A minibinder against DNA polymerase III subunit alpha

A phenylalanine on a helix of the target, flanked by other aromatic rings and by acidic side chains, was the landmark of this site. The target was DNA polymerase III subunit alpha from Nautiliaceae, possibly just one domain of it, and the binder was a 93-residue miniprotein. Nothing here was measured: every structure and every effect was predicted.

The target sequence: MSEINIKKNYFEFKNALSKGDTKSAEEAFRKAFEDAFVLYQLKLTNNEKFNLQNDEELFAVVTLFDNMIGFWKEGLIDEGIAFAESMIDLVDSPKLKEMFKGYSLGMQAGLSVDEFLKEYVDLSKIDAEFPQFLCNFKEKIKELID

The starting binder: SHLTKEETIALMFKTVEEYEKKIDAVPVNENNKKAAKKGKKIVHLIARFLRYFIKKAAKSDNPGVLRTAVRDVQNFVVDTKNLIARVKALAAQ

A model of the two together, with the target as the first chain:
Amino acid sequence: MSEINIKKNYFEFKNALSKGDTKSAEEAFRKAFEDAFVLYQLKLTNNEKFNLQNDEELFAVVTLFDNMIGFWKEGLIDEGIAFAESMIDLVDSPKLKEMFKGYSLGMQAGLSVDEFLKEYVDLSKIDAEFPQFLCNFKEKIKELID
Amino acid sequence: SHLTKEETIALMFKTVEEYEKKIDAVPVNENNKKAAKKGKKIVHLIARFLRYFIKKAAKSDNPGVLRTAVRDVQNFVVDTKNLIARVKALAAQ
């Protein structure tokens, strides 16, 4: 097994989830997140951005996005907001900046994850550039931005 | 090391607090005030997440969870030392 393999561990996580194997899913996510969080710490402290053209760094951001949702689901709302806001400066894509901002605003509005996804995210769409993210907002999202 | 899990957890919390105090204590002047403000925000943000991860490690019987928390705190120490050094160096410009 390679020293760093965020993409592989993330796919193992998704595969375990699809089978209902929660113990394997938790372990795979822990491994993916372990390495993703090392990169997060480095990018923050060195004032650097994730290179979204590098698969390992892209899947670091995917894993960090899933962790943000995890904070929200666990009721760690302030942590989820702080995490989302920090990620805005760490990604160089306008689409992903808008995504993290939208999720931050959803948490600030006091919505549950399920309410936000139902009311503000078009889950029927897969973004051509960023298929790994829930980043296609409905027009209603404009109500939160203003 | 011969530290118990409980002693390791306690040391991790103490270490995170120690390095938050270290960045907060860095002398600030006109040359480094923007970098110092940003550095404090970053260190406190990471410390907040680490305290959550340490709490999870304390409640988990998975030794991998504890090892990850230790690694994260060790990385935090290294990164914070480097950040402090950069903020101090800017004061001298």

That phenylalanine was the target's F37. The binder's second helix laid F49 and F53 against it, while its third helix ran along the target's R30, E34, Q41 and T45. Each step made one swap in the template, meaning the best design so far.

We began on the second helix with I46K, and binding was predicted to be far poorer. The binder's isoleucine had rested against the target's Q41 and L44, and with lysine there, no reliable complex could be modelled. A charge was probably hard to accommodate beside that leucine. We kept the isoleucine.

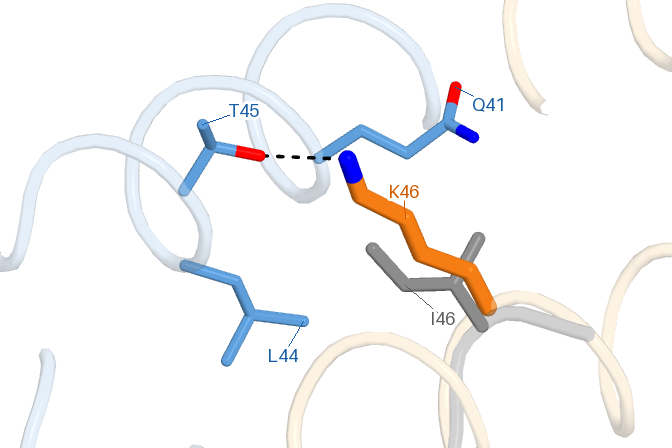
I46K near the target's Q41, L44 and T45, with the old side chain gray, the new one orange and the target's residues blue. Each close-up shows one of several predicted models, with close polar atoms joined by dashes; the text goes by what most predictions agree on, which may be fewer bonds.

Next came T68S, on the third helix, and the computed hold on the target tightened. Serine did just what threonine had done, hydrogen bonding to the target's R30 and E34 and leaning on E34, so the contacts did not explain the gain. Serine generally suits a helix somewhat better, which may have helped. This design became the template.

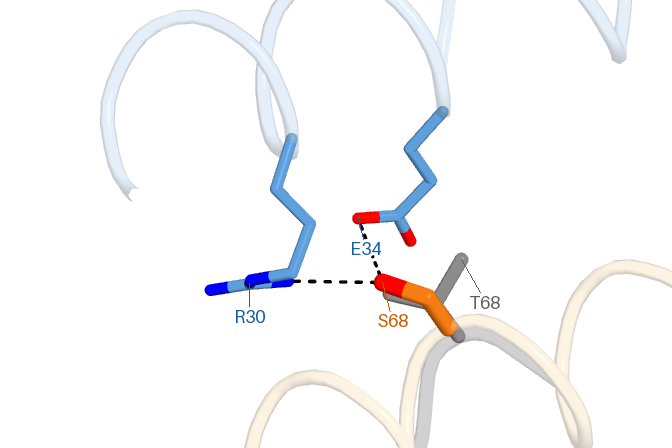
T68S beside the target's R30 and E34.

There was reason to expect that I46Y would make binding much weaker. The isoleucine's fit against the target's Q41 and L44 again gave way to a complex that could not be placed with confidence. Perhaps the tyrosine ring was too bulky for the space. The swap was dropped.

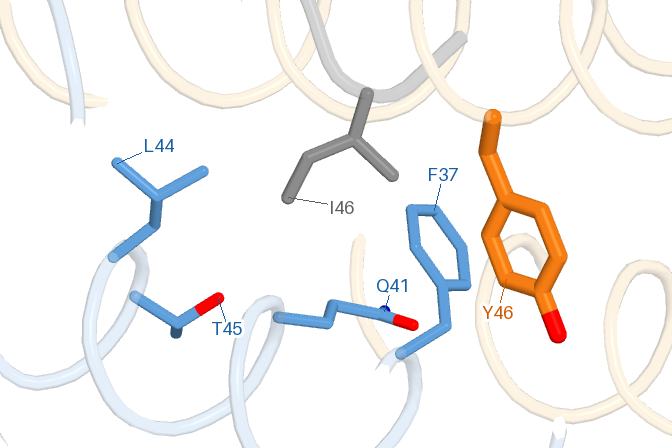
I46Y with the target's F37, Q41, L44 and T45.

Versus the template, I46P was predicted to bind far worse. No trustworthy arrangement replaced the packing on the target's Q41 and L44. Proline cannot donate a backbone hydrogen bond and tends to kink a helix, so it may have disturbed the neighbouring binder residues too. Isoleucine stayed.

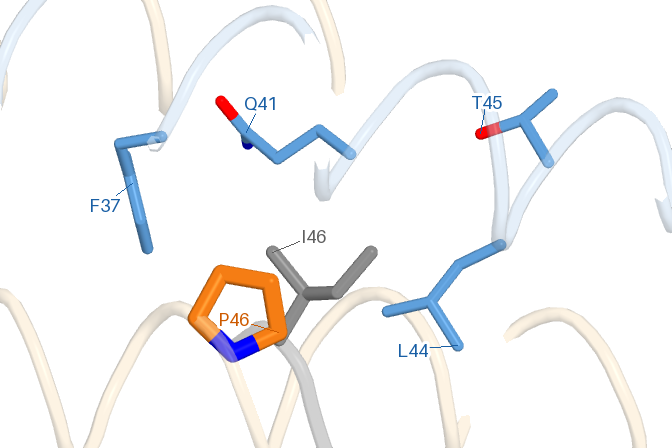
I46P with the target's F37, Q41, L44 and T45.

The binder carrying G64L underperformed the template in predicted binding. Its glycine, on the third helix, had made a backbone hydrogen bond to the target's R30, whereas leucine merely lay against that arginine. The binder's S68 also stopped packing on E34, and its D72 lost a backbone hydrogen bond to Q41. The added bulk seemed to nudge the helix away, and we retained glycine.

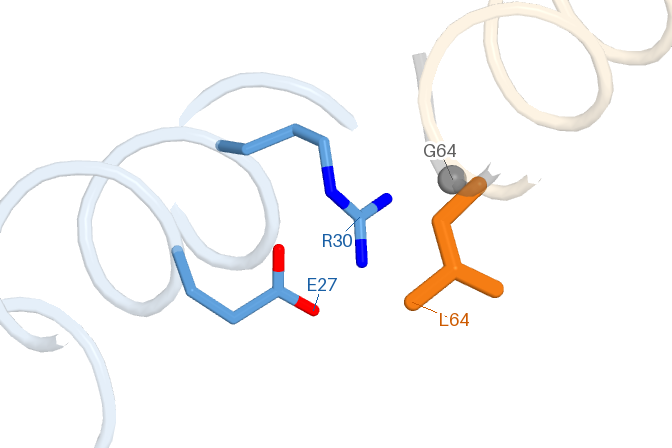
G64L near the target's E27 and R30.

With R86I, at the far end of that helix, the modelled complex was much less stable. Arginine had hydrogen bonded to the target's N46 and the backbone of T45, while isoleucine found no lasting partner. The binder's L83 came to rest on T45, but its R48 lost a salt bridge to E79. A branched, greasy side chain apparently suited this polar edge badly, and the template stood.

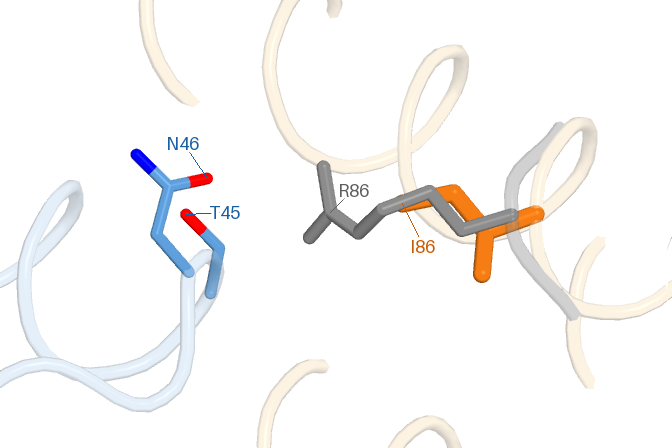
R86I near the target's T45 and N46.

If F49V was made, binding was likely to be much poorer. In the template, this second-helix ring nestled among the target's Y40, F71, E79, A82 and F83, but valine reached only F37. The R48 salt bridge went as well, along with the binder's F53 contact on F37 and its D72 bond to Q41. Valine was presumably too small to fill this largely hydrophobic pocket, so phenylalanine remained.

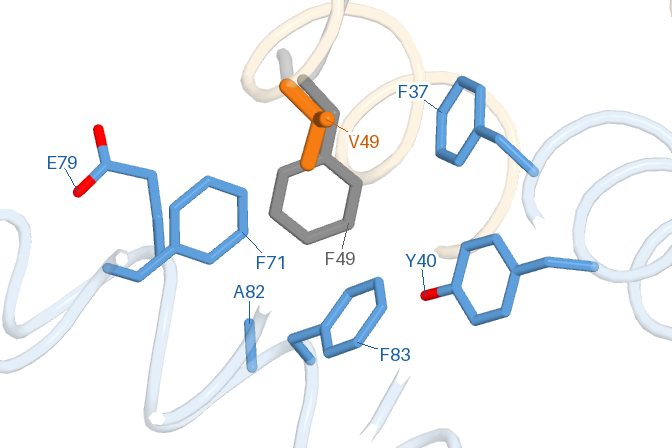
F49V among the target's F37, Y40, F71, E79, A82 and F83.

The next swap was L45V, one turn earlier, and the predicted grip was far looser. Leucine had only grazed the target's Y40, L44, A82 and S86, and valine grazed just Y40 and L44. The binder's R71 gained a hydrogen bond to the E34 backbone, but its F49 came off E79 and A82, and its R48 lost the salt bridge. I took this to mean that leucine, despite its light touch, helped seat the neighbouring ring. We left it in place.

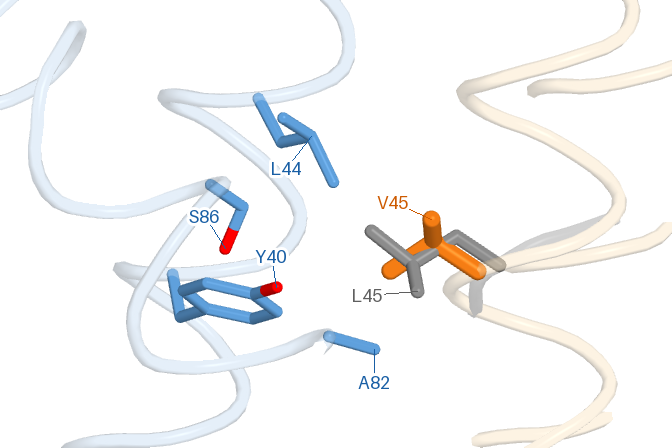
L45V with the target's Y40, L44, A82 and S86.

We had grounds to expect much weaker binding from F53V. This second-helix phenylalanine had lain on the target's F33 and F37, and valine kept no consistent contact. The binder's R48 and D72 also lost their bonds to E79 and Q41. The aromatic patch seemed to need a side chain large enough to cover it, and the swap was discarded.

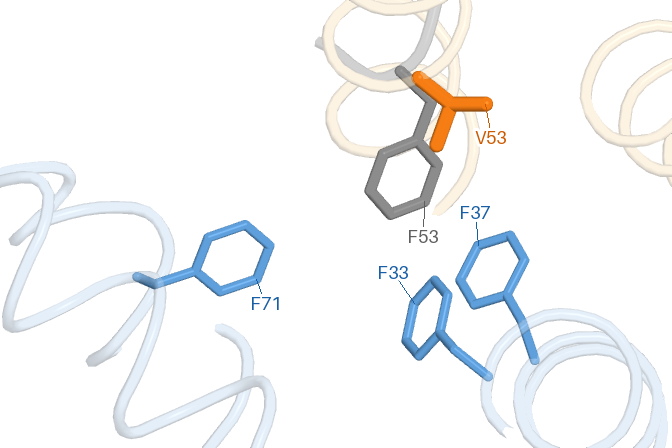
F53V facing the target's F33, F37 and F71.

Against the same template, F53D was computed to bind worse. Aspartate only brushed the target's F37, where the ring had covered both F33 and F37, which again suggested a cost for lost packing. It did less harm than valine, and the contacts at this position did not really say why. Phenylalanine stayed.

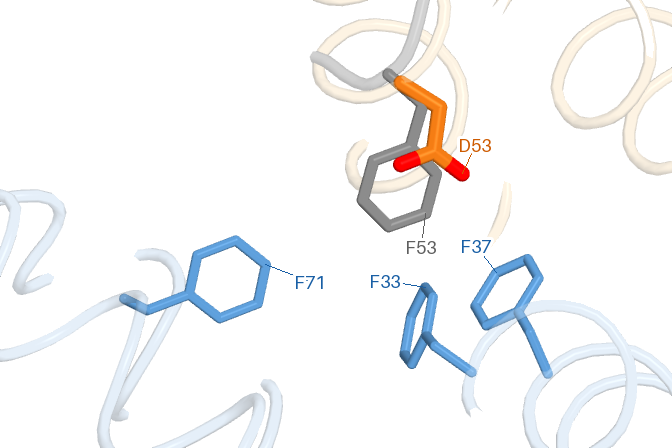
F53D facing the target's F33, F37 and F71.

A binder with I46L roughly matched the template in predicted binding. Leucine preserved the packing on the target's Q41 and L44 and added Y40. Taken with lysine, tyrosine and proline, this suggested a position for a medium-sized aliphatic side chain. With no clear gain, the template kept isoleucine.

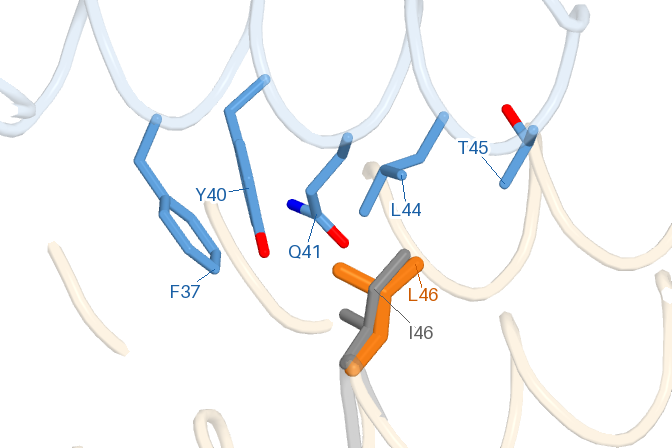
I46L with the target's F37, Y40, Q41, L44 and T45.

Once the binder acquired N75V, on the third helix, the complex was predicted to be more stable. Asparagine had scarcely met the target's V38 and Q41, whereas valine packed against both, and the binder's F76 gained a backbone hydrogen bond to Q41. A small nonpolar group was probably a better match for V38 and the carbon stem of Q41. The template now carried T68S and N75V.

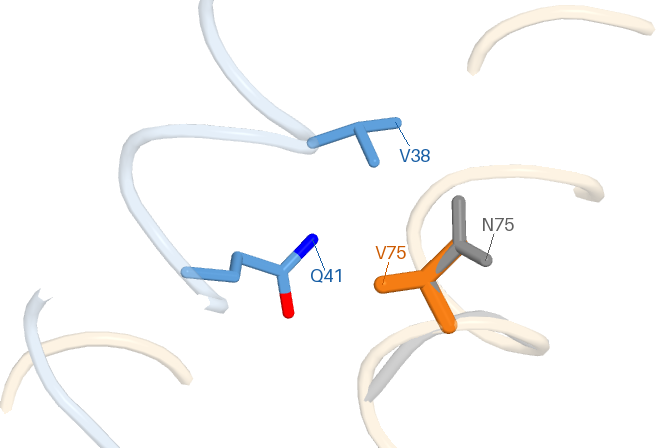
N75V beside the target's V38 and Q41.

If we made Y52H, on the second helix, binding was likely to be comparable. Histidine still lay against the target's F71 and L76 but lacked the tyrosine's hydrogen bond to E74, and the binder's R48 lost its salt bridge to E79. Neither polar link appeared essential as long as a ring stayed in place. We held on to tyrosine.

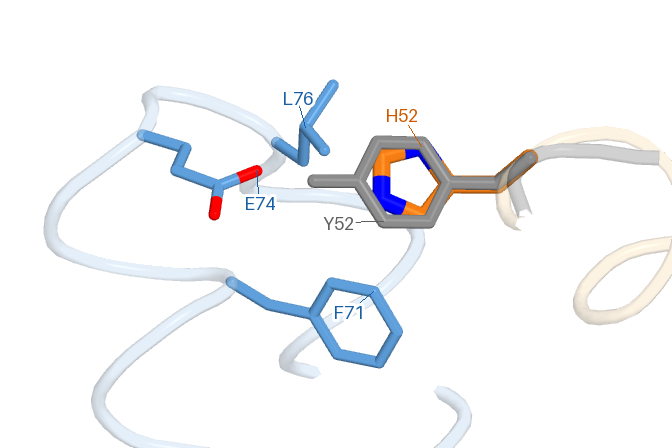
Y52H with the target's F71, E74 and L76.

Then came D72L, on the third helix, and the modelled hold was tighter. Leucine kept the aspartate's packing on the target's F37 and its backbone hydrogen bond to Q41, and added packing on E34. The likely benefit was twofold: a hydrophobic partner for the F37 ring, and the removal of a negative charge near E34. D72L joined the template.

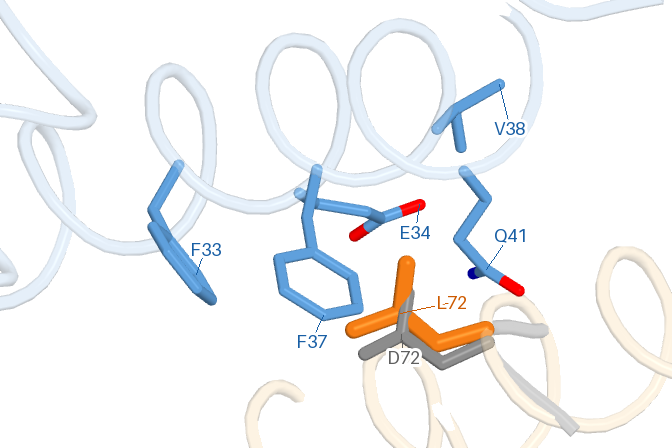
D72L with the target's F33, E34, F37, V38 and Q41.

There was cause to expect weaker binding with L50K. This second-helix leucine had made only glancing contact with the target's F37 and Q41, while lysine packed on F37 and hydrogen bonded to Q41. However, the binder's L72 and F76 lost their backbone bonds to Q41, and its V75 no longer rested on it. Lysine seemed to compete with the third helix for that glutamine, so we kept leucine.

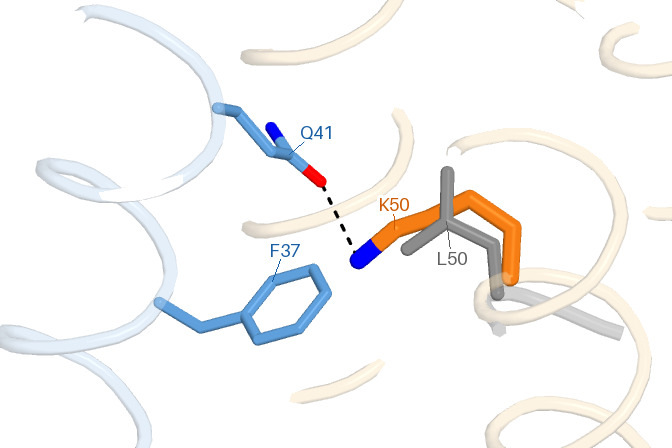
L50K beside the target's F37 and Q41.

Compared with the template, R86K was predicted to bind about equally well. Like isoleucine earlier, lysine gave up the hydrogen bonds to the target's T45 and N46 and made no persistent contact, so those bonds alone could not explain the isoleucine result. What mattered may have been a flexible, positively charged side chain facing an acidic target. Arginine remained.

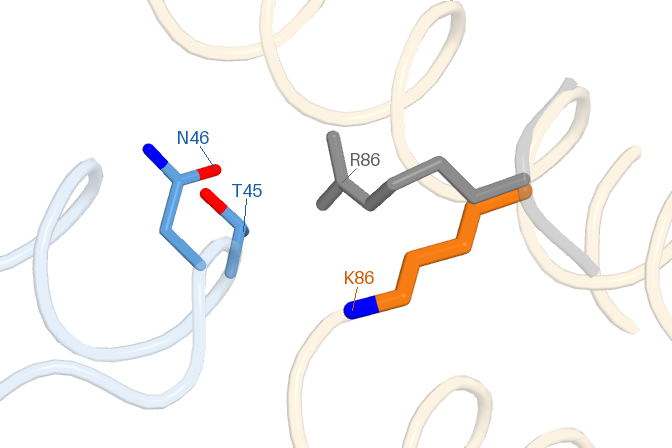
R86K near the target's T45 and N46.

The binder bearing A36V was about level with the template in computed binding. Neither alanine nor valine, early in the second helix, engaged the target in a sustained way, which plausibly left the interface indifferent. The swap was not carried forward.

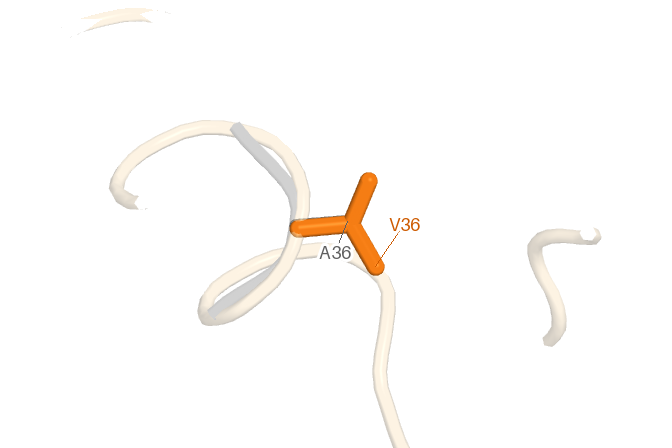
A36V, with no target residue close enough to be drawn.

The best design overall combined T68S, N75V and D72L, all on the third helix. It was predicted to bind far better than the starting design, with a confidently modelled interface.

The final binder: SHLTKEETIALMFKTVEEYEKKIDAVPVNENNKKAAKKGKKIVHLIARFLRYFIKKAAKSDNPGVLRSAVRLVQVFVVDTKNLIARVKALAAQ

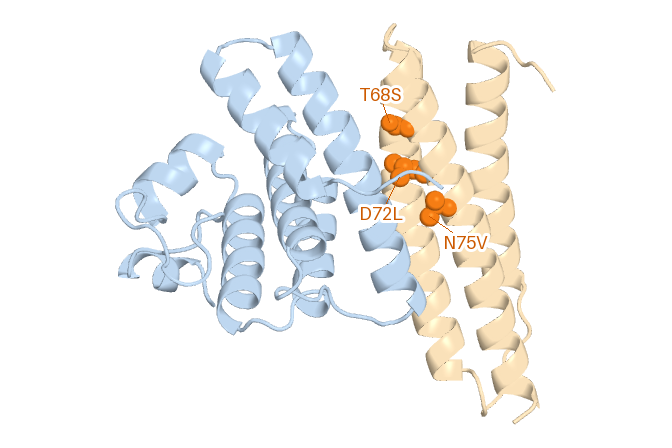
The whole final complex, with the target pale blue, the binder pale orange and the side chains that differ from the start as orange spheres.

So what did this target want? The predictions favored a hydrophobic core from the binder's second helix: F49 in the pocket lined by the target's F37, Y40, F71, A82 and F83, and F53 across F33, F37 and F71. Around those rings they favored leucine at binder positions 45 and 50, isoleucine or leucine at 46, and tyrosine or histidine at 52.

On the binder's third helix, they favored small residues near the target's R30, with glycine at 64 and serine at 68. Further along, they favored nonpolar ones, with leucine at 72 against the target's E34 and F37, and valine at 75 against V38 and Q41. At binder position 86, arginine or lysine served.

The predictions argued against shrinking the binder's F49, F53 or L45, putting charge, a large ring or proline at 46, adding bulk at 64, and placing isoleucine at 86. They also argued against lysine at 50, where a new hydrogen bond to the target's Q41 came at the expense of the third helix's contacts with it.